The target is a DUF3124 domain-containing protein from Flavobacteriaceae.

Target sequence: MAKGQSYLSVYSEIYSITEHRTINLTVTVSLRNVSTLHNIYLFKANYYNTKGDLIRTYFDEPISLKPLETIEIVIDEKDDHGGSGANFVFDWALSNNDHEPFFEAVMISTSGQQGISFTTQGIKL

Starting antibody Fv, with heavy (HC) and light (LC) chains each numbered sequentially: VH: EVQLVQSGAEVKKPGESLRISCKGSGYSSKDGSVTWVRQMPGKGLEWMGRINPDVGYTNYSPSFQGHVTISADKSISTAYLQWSSLKASDTAMYYCARTHFLKQRALDYWGQGTLVTVSS VL: DIQMTQSPSSLSASVGDRVTITCRASQSIKLDLNWYQQKPGKAPKLLIYAASSLQSGVPSRFSGSGSGTDFTLTISSLQPEDFATYYCQQRYTSDSITFGQGTKVEIK

Modelled complex:
């Protein structure tokens, strides 16, 4: 098996107007097998705050994703423990020389006059 | 809806073997693994171990390592807890529960329990 | 191994009272603490995960707080159906799950 690690930036909050004001965000993290043919394996998902402190391990045992399967992690709007510079690190493996997993976060807020939405994409480390 | 349905109560004698089951439905094995918990009469909850049926990964509490076997049959979504030789001290209620990866590995759905009575 | 100590071991309270149960870890477990309710003759039920997150379908009178080593479960207005034993549970590392010894709440 070929092993790899990916990083994904996440915002549990974002600065709005001033450096003293933030808006909390709902975060949806998708962990995707983009192979049409083969399973992939995810071993660990760790969530770190803006200071780089580990605040949550979502899983640390192997799980498999079928071709084109997605699993999701949701961070509630009220959960601002990650801050504006939050981080996910994922450990994964491929059973063959195929497509590597794709990690994406969608951050949204529906507070105020106009909603906010934006995405981040993972990078391989 | 997530459901965990356990096999029925058992009355056994010391030295006999036993396998009890936990059939899951309404969820993907990728969302969590199956955890076994013992509750002795009048006592609290004790973690025994867990299995991820999708990949065959198992993990045992040190207190139960070598005393029980945890296994699964992925094709029928069923986890098992097994003794090769029961003791009277194995008399307890046994629960299966889903270990949710995404909720601090919480046990968010529980089976109804299987009462195992081991007496001479 | 991380030991979890609950306090008190039992308590009696009247309907409408505010009830507080504490759980202390032998070392920091950050936010990796869950709370369960078990009624007599029934399987446990998850109430709170990640120290303060309310499980779906759990009444809002239940709340959790704390981080590190000291955690609290609060019932803001005790109801007759809240007669039960409450357990905290940690899973800070992949290889360890420990429950507190339980707190029995009796309605008087």

All structures and binding outcomes here are computed from models of the complex, and none is measured.

The first mutant changes HC serine 33 to leucine and HC lysine 103 to tyrosine, and comes out behind the starting design in the prediction. HC Ser33, in CDR-H1, hydrogen-bonds to target Glu61, whereas HC Lys103, in CDR-H3, has no consistent partner. Leucine cannot supply that bond, but the mutant is not placed reliably on the target, and either edit could be responsible. The starting design remains the current lead.

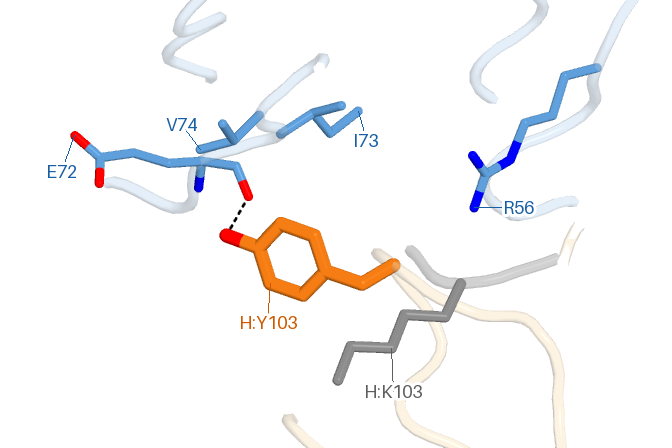
HC lysine 103 to tyrosine near target Arg56, Glu72 and Ile73, with the old side chain gray, the new one orange and target residues blue. The close-ups each come from a single predicted structure, whose polar contacts are dashed; a bond that most other predictions lack is treated as absent in the text.

Changing HC valine 55 to methionine and HC tyrosine 57 to tryptophan is expected to hurt binding. In CDR-H2, Val55 rests against target Tyr41 and Pro62, and Tyr57 against target Glu61 and Pro62. Two larger side chains may crowd this loop of the target, although the modelled binding mode is too uncertain to show it. Neither edit is kept.

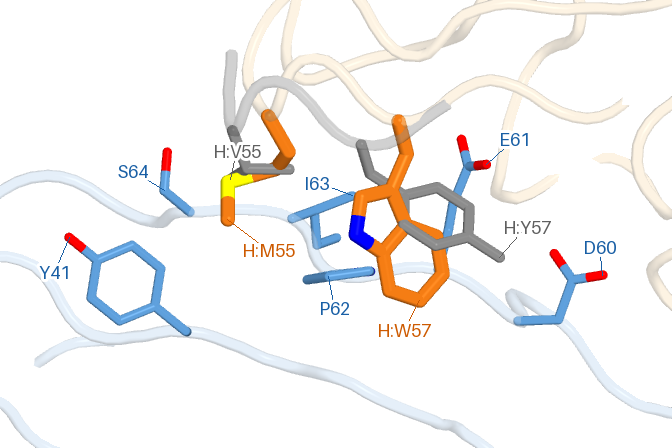
HC valine 55 to methionine and tyrosine 57 to tryptophan, with target Tyr41, Glu61 and Pro62.

With HC lysine 30 to arginine and HC arginine 105 to tyrosine, the Fv is predicted to bind more tightly. In CDR-H1, Arg30 preserves the lysine's salt bridge to target Glu69 and also lies against that residue and target Ile71. In CDR-H3, Tyr105 gives up a hydrogen bond to the target Thr57 backbone, instead contacting and hydrogen-bonding to target Glu61. HC Gln104 now bonds to that backbone and to target Arg56, and LC Arg91 pairs with target Asp60. These gains plausibly outweigh losses at target Pro62 and the Asp60 backbone. Both edits enter the current lead, their separate contributions unresolved.

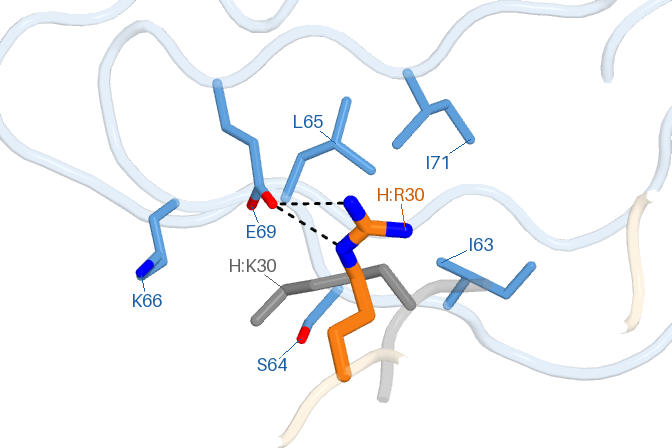
HC lysine 30 to arginine, with target Ile63, Glu69 and Ile71.

HC asparagine 52 to phenylalanine, together with HC leucine 102 to phenylalanine, gives a far poorer predicted binder. In the current lead, Asn52 of CDR-H2 hydrogen-bonds to target Glu61. Leu102 of CDR-H3 touches target Phe59 and Ile73, while its backbone bonds to target Arg56. The rings remove a polar side chain and add bulk, either of which might matter, but no dependable complex emerges. Both edits are dropped.

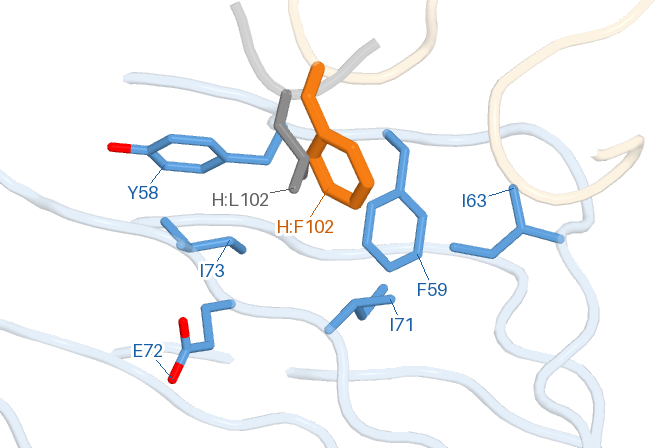
HC leucine 102 to phenylalanine, with target Phe59, Ile71 and Ile73.

The single edit LC leucine 31 to isoleucine is computed to be favorable. This CDR-L1 leucine only grazes target Ile55 and His81, whereas isoleucine settles against target Arg56. Branching closer to the backbone may suit the arginine's hydrocarbon stem, enough to offset lost contacts between HC Tyr57 and target Glu61 and between LC Lys30 and target Ile55. The mutant becomes the current lead.

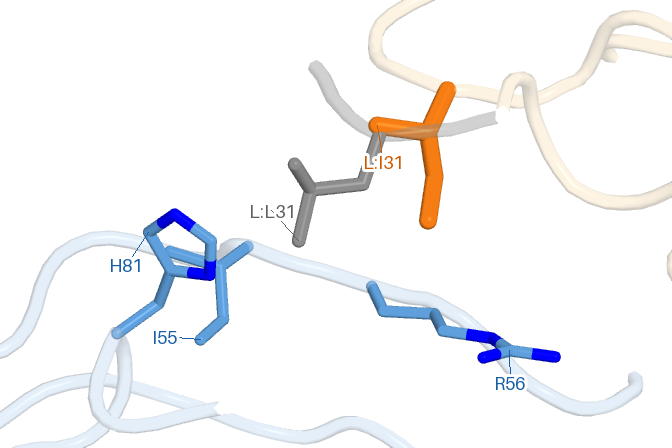
LC leucine 31 to isoleucine, with target Ile55, Arg56 and His81.

When HC valine 55 is changed to tryptophan, the mutant is predicted to bind more weakly. Valine contacts target Pro62, and tryptophan additionally reaches target Tyr41 and hydrogen-bonds to the Pro62 backbone. LC Arg91 also gains a salt bridge to target Glu61. However, HC Asp54 loses its hydrogen bond to target Ser64, and HC Phe101 leaves target Ile71. The large ring appears to gain contacts at its neighbors' expense, and valine stays.

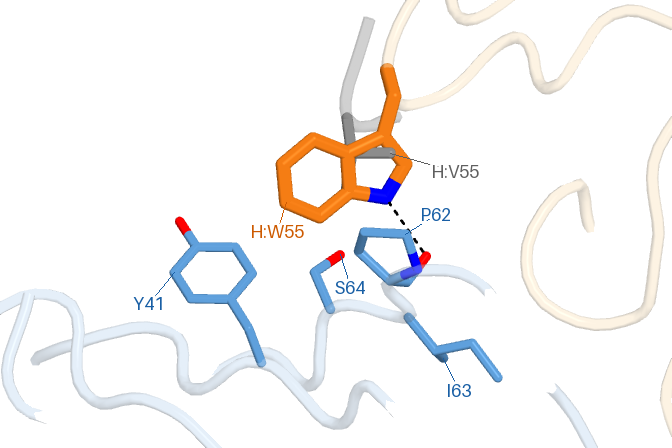
HC valine 55 to tryptophan, with target Tyr41, Pro62 and Ser64.

HC tyrosine 105 to leucine comes out far behind in the prediction. The tyrosine lies against target Phe59 and Glu61, where a strand runs into an acidic loop. Leucine is hydrophobic but has neither a flat ring nor a hydroxyl, and the model finds no convincing placement for the mutant. This lone edit suggests that hydrophobicity is not enough here, and tyrosine is retained.

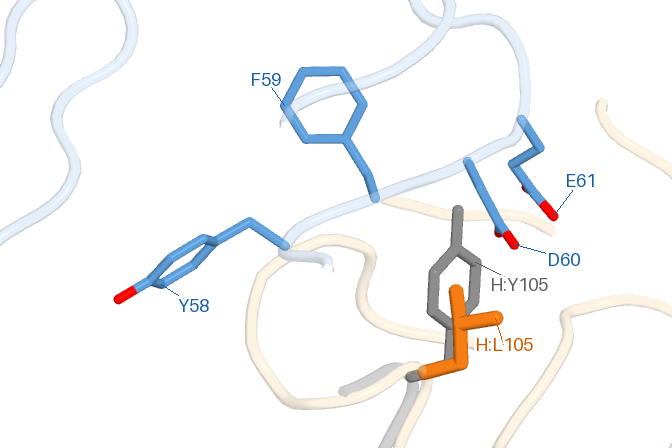
HC tyrosine 105 to leucine, with target Phe59, Asp60 and Glu61.

A mutant combining HC serine 29 to alanine with LC lysine 30 to arginine is a better predicted binder. HC position 29, in CDR-H1, has no lasting target contact with either side chain. In CDR-L1, lysine touches target Leu54, and arginine extends the contact to target Ile55. HC Leu102 also picks up target Ile71, while HC Arg30 lies less closely against target Glu69. The arginine's broader surface could explain the gain, but an indirect effect of the alanine cannot be excluded. Both edits join the current lead.

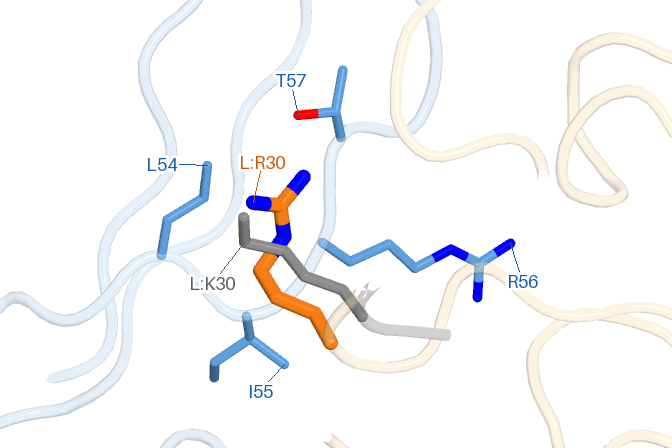
LC lysine 30 to arginine, with target Leu54 and Ile55.

Pairing HC glutamine 104 to histidine with LC isoleucine 31 to glutamate is computed to be strongly unfavorable. Histidine still touches target Arg56 but loses the glutamine's hydrogen bonds to that residue and the target Thr57 backbone. Glutamate replaces the isoleucine's nonpolar contact with a salt bridge to target Arg56 and a hydrogen bond to target His81. These, and new bonds from LC Arg30 and Arg91 to target Thr57, may not repay the lost bonds and the cost of stripping water from a charge. Neither edit is kept.

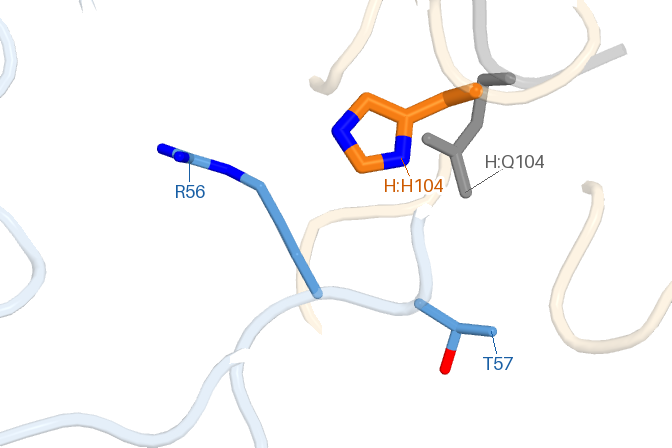
HC glutamine 104 to histidine, with target Arg56 and Thr57.

LC aspartate 32 to phenylalanine is expected to hurt binding badly. The CDR-L1 aspartate has no stable target partner, while the ring meets target Arg56 and Thr57. New hydrogen bonds form from HC Tyr105 to target Asp60 and from LC Arg91 to target Thr57. Yet HC Phe101 and Leu102 both lose target Ile71, and the Leu102 backbone releases target Arg56. The ring may push CDR-H3 out of position, and aspartate stays.

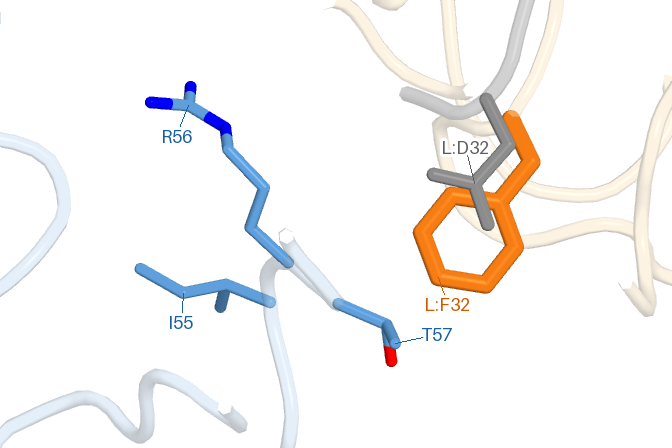
LC aspartate 32 to phenylalanine, with target Arg56 and Thr57.

The mutant with HC arginine 50 to glycine and LC serine 94 to arginine comes out ahead in the prediction. Glycine forfeits a CDR-H2 salt bridge to target Glu61. In CDR-L3, where serine only brushes target Asp60, arginine hydrogen-bonds to that residue's backbone and lies along target Glu61. HC Asn52 switches from target Glu61 to the Pro62 backbone, and HC Val55 and Tyr57 gain target Ile63 and Pro62, respectively, although HC Leu102 loses contacts. Removing one arginine may make room for the other beside the acidic loop, but neither edit is tested alone. Both pass into the current lead.

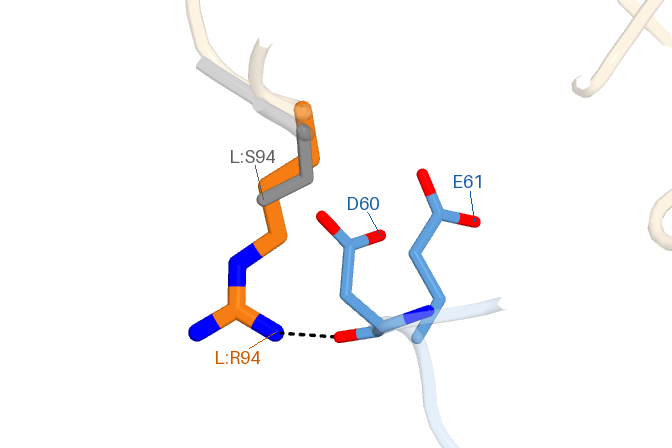
LC serine 94 to arginine, with target Asp60 and Glu61.

Predicted binding is much weaker after HC arginine 30 to serine and HC tyrosine 105 to glycine. Serine hydrogen-bonds to target Glu69 but lacks the arginine's salt bridge and its contact with target Ile71. Glycine abandons the tyrosine's contacts with target Phe59 and Glu61 and its bonds to the target Asp60 and Glu61 backbone. LC Arg91 also parts from target Asp60. New contacts from HC Ser28 and Leu102 apparently cannot compensate, and both edits are discarded.

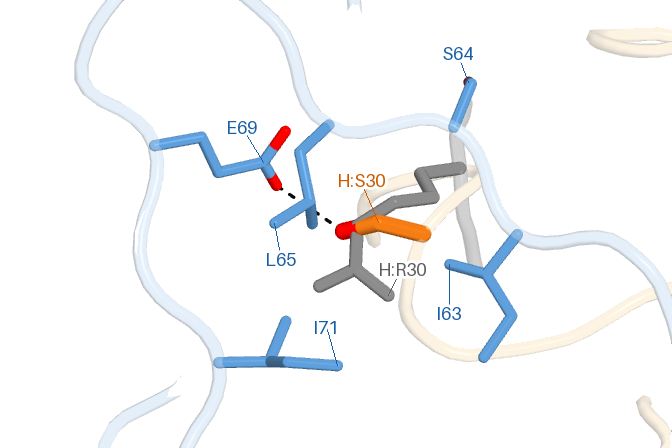
HC arginine 30 to serine, with target Glu69 and Ile71.

LC arginine 30 to valine yields a poorer predicted binder. Valine keeps the contact with target Ile55 but not with target Leu54, although the HC Leu102 backbone regains its bond to target Arg56. Reach seems to count for more than hydrophobicity here, and the current lead keeps its arginine.

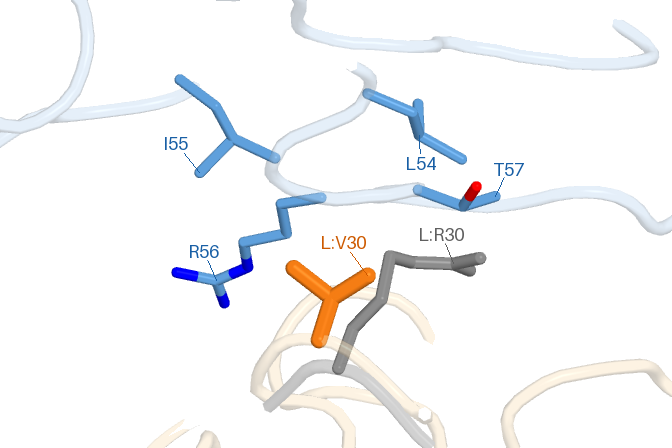
LC arginine 30 to valine, with target Leu54 and Ile55.

Together, HC tyrosine 57 to proline and HC tyrosine 105 to arginine leave the mutant far behind in the prediction. These tyrosines cover the target at Phe59, Glu61 and Pro62, and without them the modelled complex is unreliable. Proline may distort CDR-H2, while arginine, the starting residue at HC 105, lacks the aromatic ring. Their effects cannot be separated, and neither is kept.

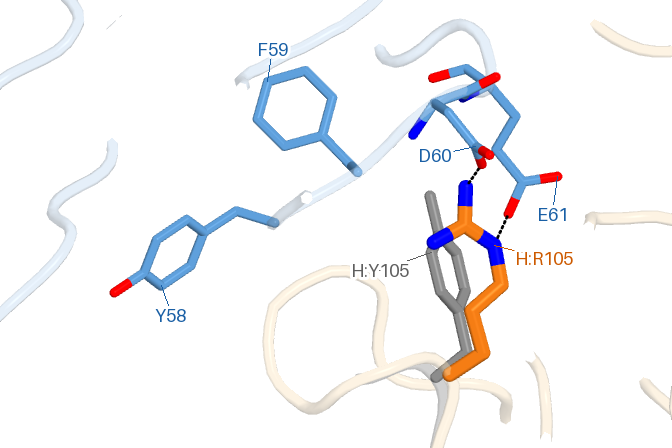
HC tyrosine 105 to arginine, with target Phe59, Asp60 and Glu61.

The best design overall carries Ala29, Arg30, Gly50 and Tyr105 in the HC, and Arg30, Ile31 and Arg94 in the LC. It is predicted to bind far more tightly than the starting design, with a confidently modelled interface.

Its sequence is: VH: EVQLVQSGAEVKKPGESLRISCKGSGYSARDGSVTWVRQMPGKGLEWMGGINPDVGYTNYSPSFQGHVTISADKSISTAYLQWSSLKASDTAMYYCARTHFLKQYALDYWGQGTLVTVSS VL: DIQMTQSPSSLSASVGDRVTITCRASQSIRIDLNWYQQKPGKAPKLLIYAASSLQSGVPSRFSGSGSGTDFTLTISSLQPEDFATYYCQQRYTRDSITFGQGTKVEIK

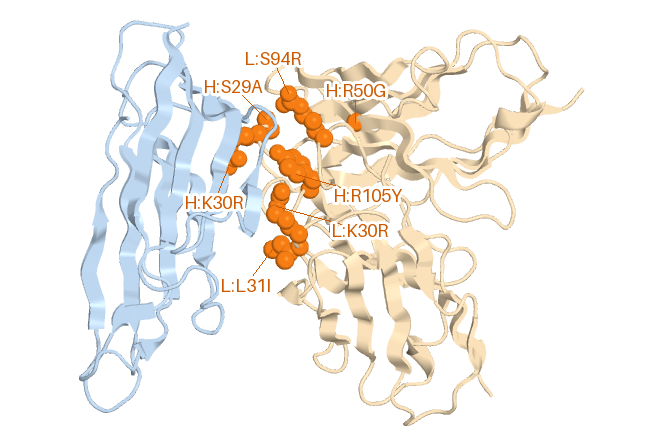
The final complex, with the target pale blue, the binder pale orange and side chains that differ from the start as orange spheres.

Against this target, the predictions favor surrounding the Asp60–Pro62 loop with aromatic and basic side chains: tyrosines at HC 57 and 105 and arginines at LC 91 and 94, the last accompanied by glycine at HC 50. They favor long arginines at HC 30, for target Glu69 and Ile71, and at LC 30, for target Leu54 and Ile55. Around target Arg56 and Thr57, the preferred combination is a hydrogen-bonding glutamine at HC 104 and a branched, nonpolar isoleucine at LC 31. The best models also keep compact HC Val55 against target Pro62, HC Asn52 and Asp54 bonded to the target Pro62 backbone and Ser64, and HC Phe101 on the hydrophobic patch of target Phe59, Ile63 and Ile71. The predictions disfavor leucine at HC 105, a short side chain at LC 30, and bulky rings at HC 55 or LC 32, where new contacts come with the loss of existing ones.